# Designing a minibinder against a SnoaL-like protein

The target is a bacterial SnoaL-like domain-containing protein.

Target sequence: MTALDVVRAHYAASDRGDLDGMLAPLAPDASWTEAAGSTYGGTYVGRDAIVANVFQRIGADWASFGVSVAELLDAGDTVVALGSYTGVHRATGKGMTARFTHIWRVADGRVTSFEQVADTALIVGAES

Starting binder sequence: VTEEQREMLRAMFAGMSREQLRKFNDRLGAYLAENAGSDMSPELRAFLRAMLRLAPEERNRQA

Folding the sequences together gives this model.
Amino acid sequence: MTALDVVRAHYAASDRGDLDGMLAPLAPDASWTEAAGSTYGGTYVGRDAIVANVFQRIGADWASFGVSVAELLDAGDTVVALGSYTGVHRATGKGMTARFTHIWRVADGRVTSFEQVADTALIVGAES
Amino acid sequence: VTEEQREMLRAMFAGMSREQLRKFNDRLGAYLAENAGSDMSPELRAFLRAMLRLAPEERNRQA
């Protein structure tokens, strides 16, 4: 199973809203870094911390939140995804579309780290 | 673009073959060209441009 296949499985699960499927590719001690400047900014280690600090918070704050991947670039054991977030914030009703670059590292068929660079001003701008 | 980001990108490219670097660079270049007139933030655009520059540098070093 290639690093591309591992990352594709995550995004496919995300498209279905399947939280267990989104987590399945992650190593038990995977690190997940949300972009500095975002509300969720920080590095979270392990599935429980990632769920609590990222996925649950997004679910609570956003009426809808989607990830659209335009390009999935093969860098061997690293995968670079280019795409956009879309969402509608619950408290404000504001919509946003914000571009990202995701950097995935894979070892032994599992994601060891995730980090990103994203248009965080557009995301934060929808929150107030 | 931070020095930490540049170091991460160099490490990523150092592990790639020349063929992987060429394919990666071609697709990234096409993506940037398609988004040349877009509202992509200056910070994200600078990060992608740094990535586009560093891949050829690594390929040339391997040659």

Every structure here is computed, and so is every verdict on whether a change strengthens, weakens or preserves binding; nothing is measured.

## Helix 2 and the loop before it

Does changing the binder's phenylalanine 24 to isoleucine compromise recognition of the target?

Result: Yes, predicted recognition is badly compromised. From helix 2, Phe24 rests against the target's Leu73, Ala75 and Val80. Isoleucine no longer reaches Val80, which suggests it is too short to cover this nonpolar patch. The starting binder remains the working design.

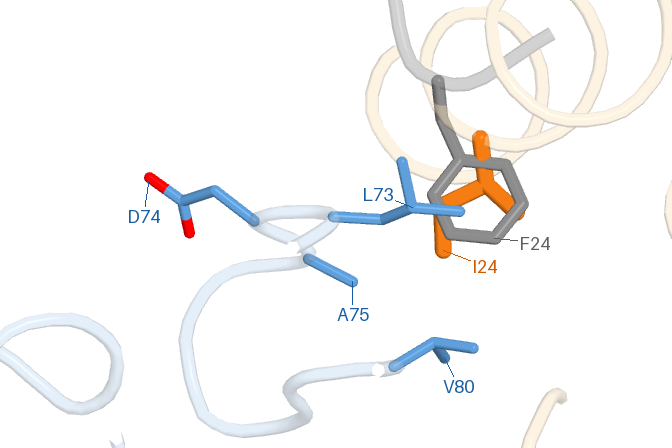
Phenylalanine 24 to isoleucine near target Leu73, Ala75 and Val80, with the old side chain gray, the new one orange and target residues blue. These views use one predicted model apiece and draw its polar contacts as dashes; the description keeps to bonds found in a majority of the models.

If we changed the binder's methionine 16 to glutamine, should we expect an improvement?

Result: No, expect a steep decline. Met16, in a loop, leans on the target's Ala75. Glutamine keeps that contact and adds hydrogen bonds to the backbone of Ala75 and Gly76. These may not repay the cost of pulling a polar group away from water.

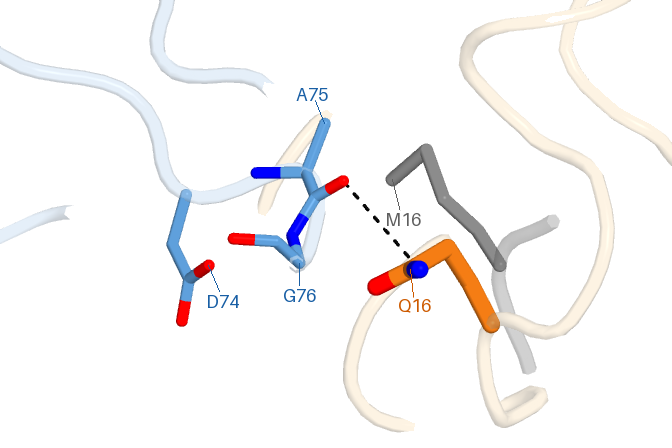
Methionine 16 to glutamine, beside target Asp74, Ala75 and Gly76.

Is changing the binder's phenylalanine 24 to tyrosine bad news for binding?

Result: Yes, predicted binding suffers greatly. The ring still touches the target's Leu73 but loses Ala75 and Val80, and binder Glu34 ends up near the like-charged target Glu71. The added hydroxyl probably suits this patch poorly. Both replacements at 24 give up Val80, hinting that this contact matters.

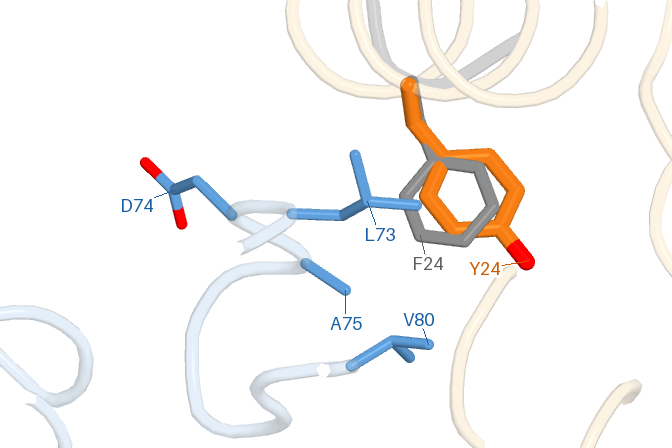
Phenylalanine 24 to tyrosine, with target Leu73, Ala75 and Val80.

Is changing the binder's methionine 16 to isoleucine harmful or helpful?

Result: Harmful, according to the prediction, though less so than glutamine. Isoleucine still meets the target's Ala75, but helix 1 contacts shift, with binder Met12 leaving Ala75 for target Ile103. Being nonpolar is apparently not enough here, and methionine's flexible, unbranched shape may count too.

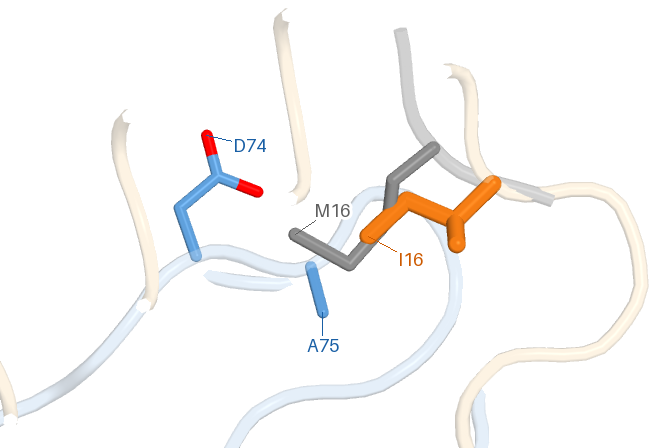
Methionine 16 to isoleucine, next to target Asp74 and Ala75.

## Across the target's strands

Does changing the binder's methionine 51 to lysine compromise recognition?

Result: Yes, predicted recognition falls sharply. Met51, in helix 3, lies against the target's Val80. The lysine version cannot be placed reliably, so its contacts are unknown. A charge forced against a nonpolar surface is a plausible cause.

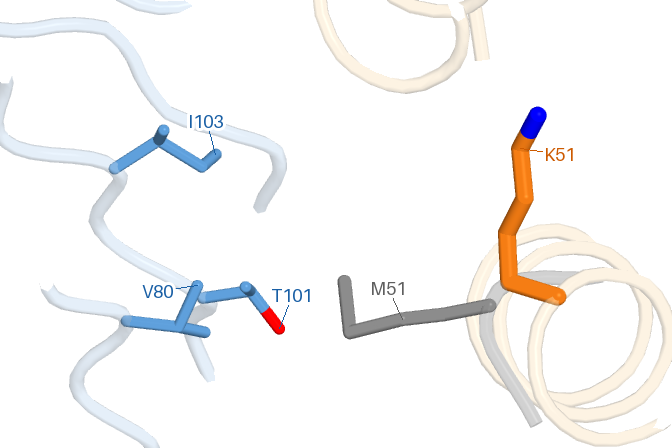
Methionine 51 to lysine, near target Val80, Thr101 and Ile103.

If we changed the binder's tyrosine 31 to phenylalanine, should we expect an improvement?

Result: No, expect no meaningful change. With or without its hydroxyl, this helix 2 ring sits against the target's Glu71 and Leu82, so the hydroxyl seems dispensable. The working design keeps tyrosine.

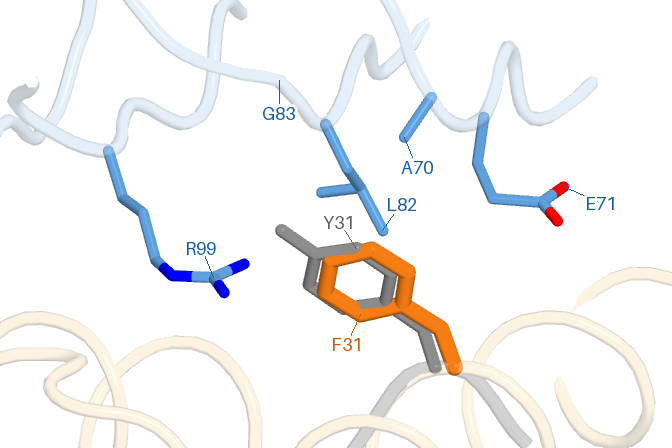
Tyrosine 31 to phenylalanine, with target Glu71, Leu82 and Arg99.

Is changing the binder's methionine 12 to glutamine bad news for binding?

Result: Yes, predicted binding takes a heavy loss. Met12 reaches from helix 1 across the target's Ala75, Thr78 and Val80. Glutamine hydrogen-bonds to Thr78 but lets go of Ala75 and Val80, and binder Tyr31 loses target Glu71. The polar bond looks like a poor trade for nonpolar coverage.

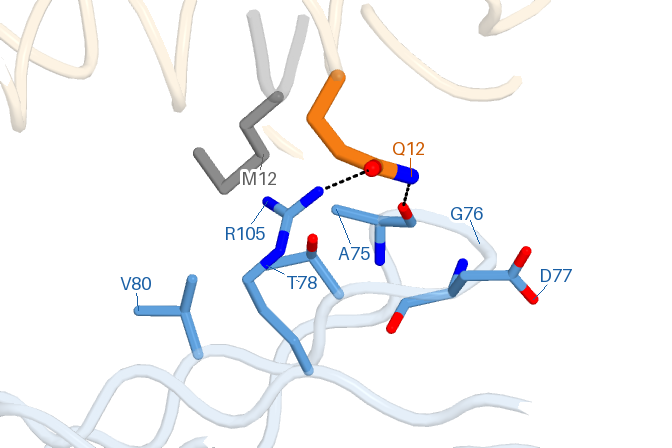
Methionine 12 to glutamine, among target Ala75, Thr78 and Val80.

## Helices 3 and 1, away from the contact surface

Is changing the binder's proline 56 to threonine harmful or helpful?

Result: Helpful, by prediction. Neither residue makes lasting contact with the target, so contacts do not explain the gain. Proline lacks the backbone hydrogen that helices use for bonding, and threonine may let helix 3 settle better. Thr56 joins the working design.

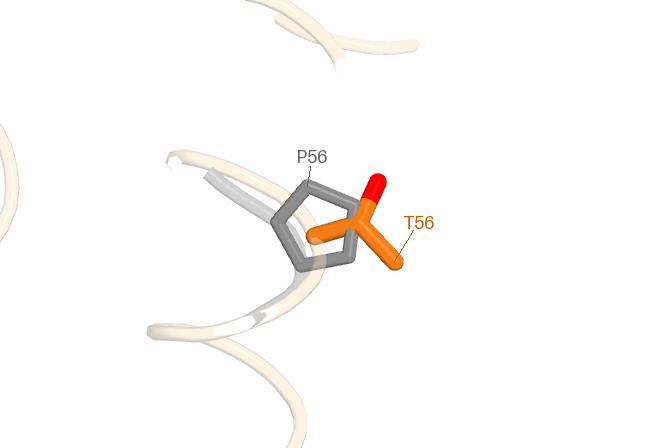
Proline 56 to threonine, with no target residue close enough to show.

Does changing the binder's phenylalanine 13 to valine compromise recognition?

Result: No, predicted recognition improves. Neither side chain holds a steady contact with the target, but other residues shift. Binder Leu44 gains target Thr101 and binder Leu48 gains target Leu82, while binder Met12 and Tyr31 lose target Val80 and Ala70, respectively. A smaller residue in helix 1 may let the helices seat differently. The working design now carries Val13 and Thr56.

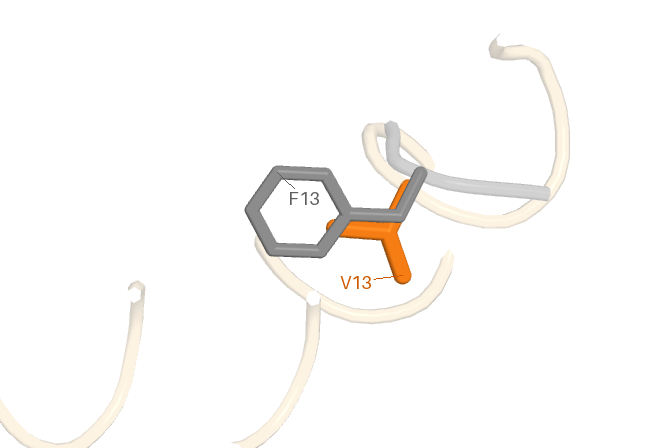
Phenylalanine 13 to valine, with no target residue near enough to draw.

## Around the target's Leu82 and Thr101

If we changed the binder's phenylalanine 47 to methionine, should we expect an improvement?

Result: No, expect about the same binding. Phe47, in helix 3, covers the target's Thr101, Ile103 and Val117. Methionine holds only Val117, but binder Met51 picks up Ile103, which may compensate. Phe47 stays.

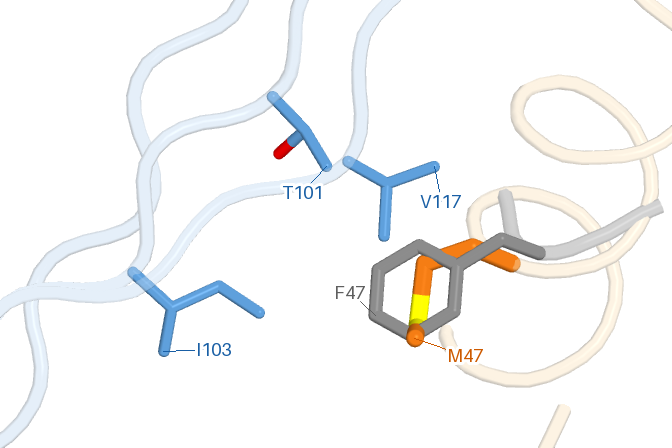
Phenylalanine 47 to methionine, facing target Thr101, Ile103 and Val117.

Is changing the binder's tyrosine 31 to histidine bad news for binding?

Result: No, the prediction is neutral. The smaller, more polar ring touches the target's Leu82 just as tyrosine does. Binder Leu44 slips off target Thr101 and binder Leu48 off Leu82, at no evident cost. The working design is unchanged.

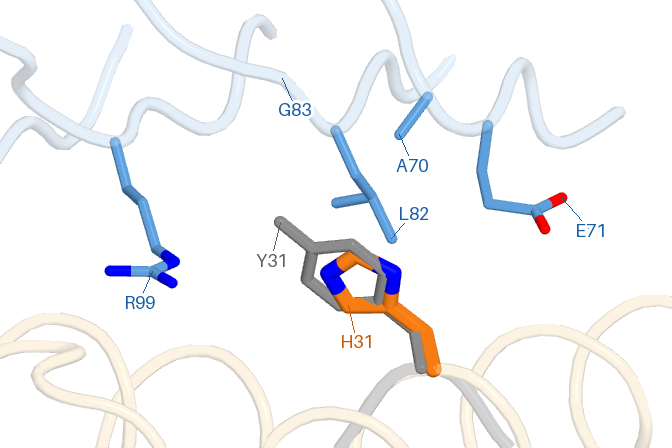
Tyrosine 31 to histidine, near target Glu71, Leu82 and Arg99.

Is changing the binder's leucine 48 to arginine harmful or helpful?

Result: Harmful, the prediction says. Leu48, in helix 3, nestles against the target's Leu82 and Thr101. Arginine keeps Leu82 and hydrogen-bonds to Thr101 and the backbone of Phe100. However, binder Asn35 and Asp39 lose their hold on target Arg99, and binder Arg27 loses its hydrogen bond to the target's Leu72 backbone. The longer, charged side chain may disrupt more than it adds.

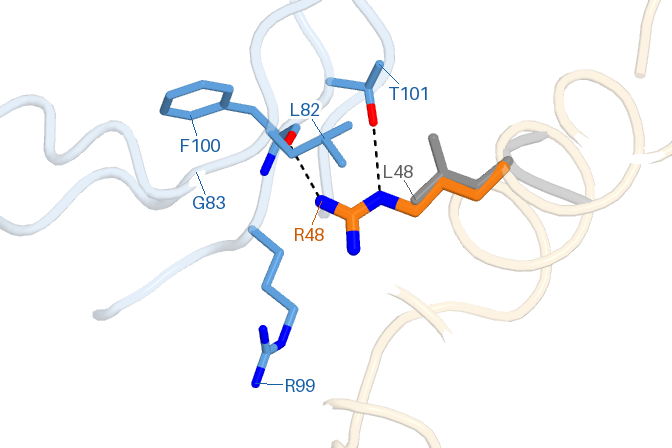
Leucine 48 to arginine, with target Leu82, Arg99, Phe100 and Thr101.

Does changing the binder's leucine 44 to isoleucine compromise recognition?

Result: No, predicted recognition is essentially unaffected. Leu44, in helix 3, contacts the target's Arg99, Phe100, Thr101 and Val117. Isoleucine keeps Arg99 and trades the rest for Ala118 and Asp119. Binder Ser41 loses its hydrogen bonds to Asp119, while binder Tyr31 gains one to Arg99, perhaps evening things out. Leu44 stays.

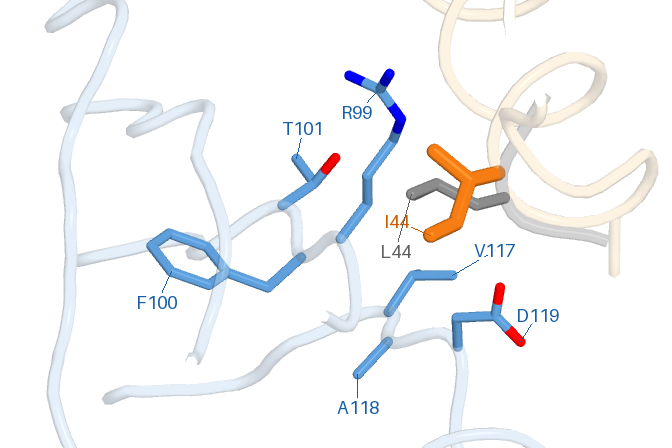
Leucine 44 to isoleucine, near target Arg99, Val117, Ala118 and Asp119.

If we changed the binder's leucine 48 to tryptophan, should we expect an improvement?

Result: No, expect a decline. Tryptophan hydrogen-bonds to the target's Thr101 but gives up leucine's snug fit against it and Leu82. Binder Leu44 loses Thr101 too. Together with arginine, this suggests the site prefers a compact nonpolar residue to a larger hydrogen-bond donor.

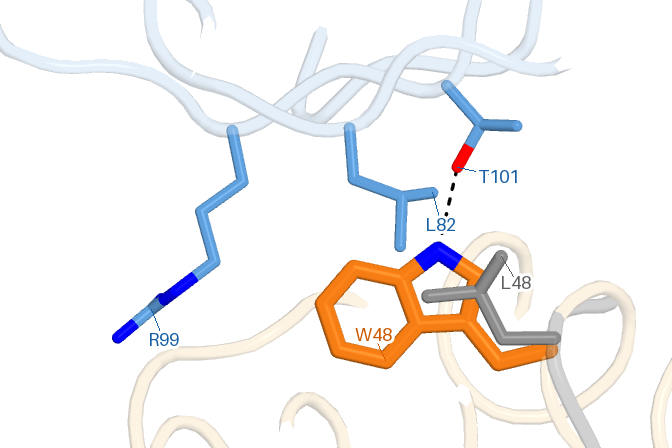
Leucine 48 to tryptophan, beside target Leu82, Arg99 and Thr101.

Is changing the binder's leucine 44 to methionine bad news for binding?

Result: No, predicted binding holds steady. Methionine keeps the target's Arg99, Phe100 and Val117 and swaps Thr101 for Ala118. Binder Ser41 loses its backbone hydrogen bond to target Asp119, and binder Tyr31 again bonds to Arg99. Similarly sized nonpolar residues seem interchangeable here, and the working design keeps leucine.

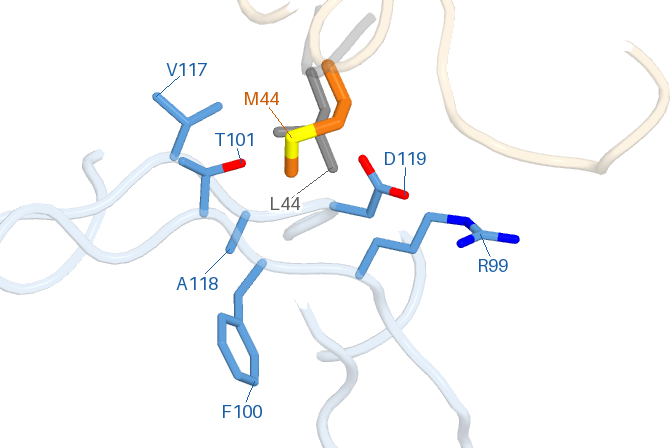
Leucine 44 to methionine, with target Arg99, Phe100, Val117 and Ala118.

## Near the target's Glu115 and Arg99

Is changing the binder's methionine 8 to glutamate harmful or helpful?

Result: Neither, as far as the prediction can tell. Met8, in helix 1, touches the target's Ile103. Glutamate drops that contact and sits near the like-charged target Glu115. Both effects look unfavorable, so this position probably contributes little. Met8 stays.

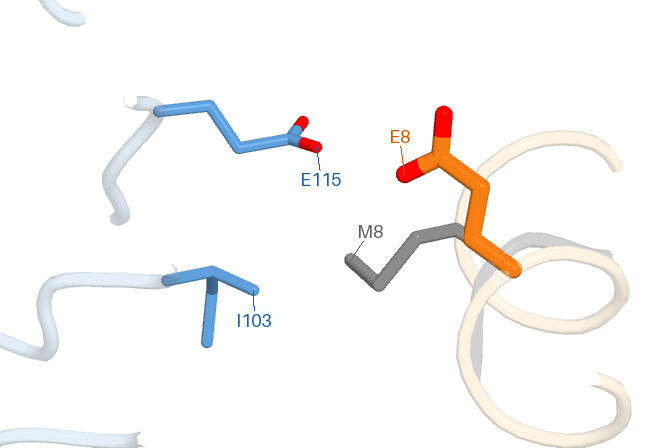
Methionine 8 to glutamate, near target Ile103 and Glu115.

Does changing the binder's aspartate 39 to asparagine compromise recognition?

Result: No, predicted recognition is preserved. Asp39, in the loop before helix 3, forms a salt bridge with the target's Arg99. Asparagine offers a hydrogen bond instead, so a neutral polar partner appears sufficient. The working design retains aspartate.

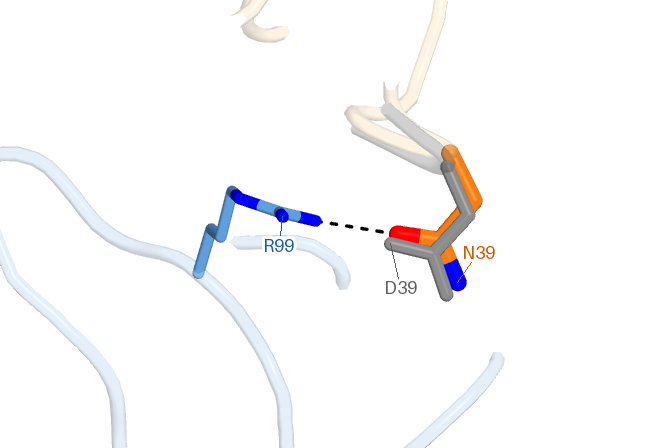
Aspartate 39 to asparagine, opposite target Arg99.

If we changed the binder's tyrosine 31 to phenylalanine again, now with Val13 and Thr56 present, should we expect an improvement?

Result: No, expect little difference. The ring keeps the target's Leu82 and adds Glu71, while binder Leu44 and Leu48 lose target Thr101 and Leu82, respectively. Every ring tried at 31 reaches Leu82, which may be all this position needs. Tyr31 stays.

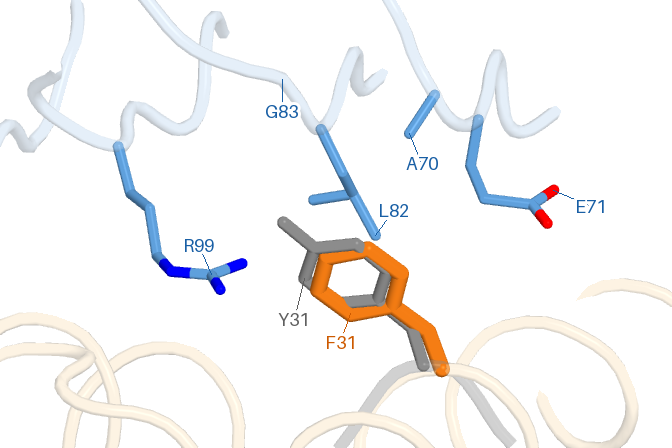
Tyrosine 31 to phenylalanine in the updated binder, with target Glu71, Leu82 and Arg99.

Is changing the binder's leucine 44 to phenylalanine bad news for binding?

Result: Yes, predicted binding suffers. Phenylalanine keeps all of leucine's partners and adds the target's Ala118 and Asp119, but binder Leu48 loses both target Leu82 and Thr101. The bulky ring may pry its neighbor off the surface, whereas isoleucine and methionine cost Leu48 only its Leu82 contact.

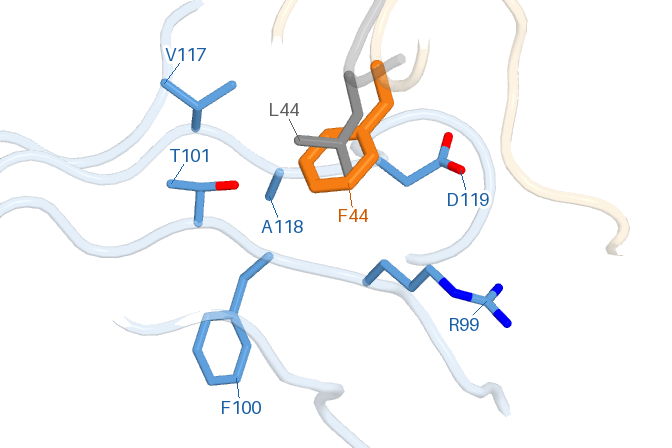
Leucine 44 to phenylalanine, among target Arg99, Thr101, Val117 and Asp119.

## What this target wants from a binder

The best design carries two replacements, proline 56 to threonine and phenylalanine 13 to valine. It is predicted to bind far better than the starting binder, with a confidently modelled interface.

Final binder sequence: VTEEQREMLRAMVAGMSREQLRKFNDRLGAYLAENAGSDMSPELRAFLRAMLRLATEERNRQA

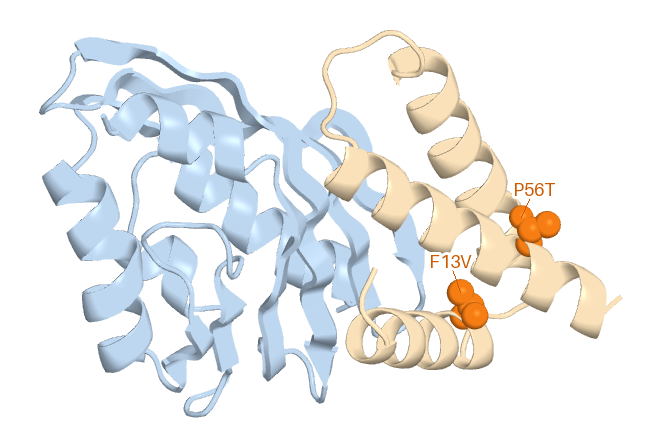
The final complex, with the target pale blue, the binder pale orange and the side chains that differ from the start as orange spheres.

The predictions favor well-fitted nonpolar side chains over the target's Leu73, Ala75, Thr78 and Val80. The binder's Met12, Met16, Phe24 and Met51 supply them, and every replacement tried at these positions lowers predicted binding. Near the target's Leu82, Thr101 and Val117, the predictions favor leucine at binder position 48, a medium-sized nonpolar residue at 44, and phenylalanine or methionine at 47.

Elsewhere there is more freedom. Binder position 31 accepts any of the rings tried, 39 can face target Arg99 with aspartate or asparagine, and 8 tolerates glutamate. Binder Arg27, Asn35 and Ser41 make polar contacts with the target's Glu71, Arg99 and Asp119, respectively, though none is tested directly.

The predictions argue against polar or charged groups at binder positions 12, 16, 24 and 51, even where they add hydrogen bonds, and against extra bulk at 44 and 48. They favor valine at 13 and threonine at 56, both without steady target contact, so the residues behind the interface deserve attention too.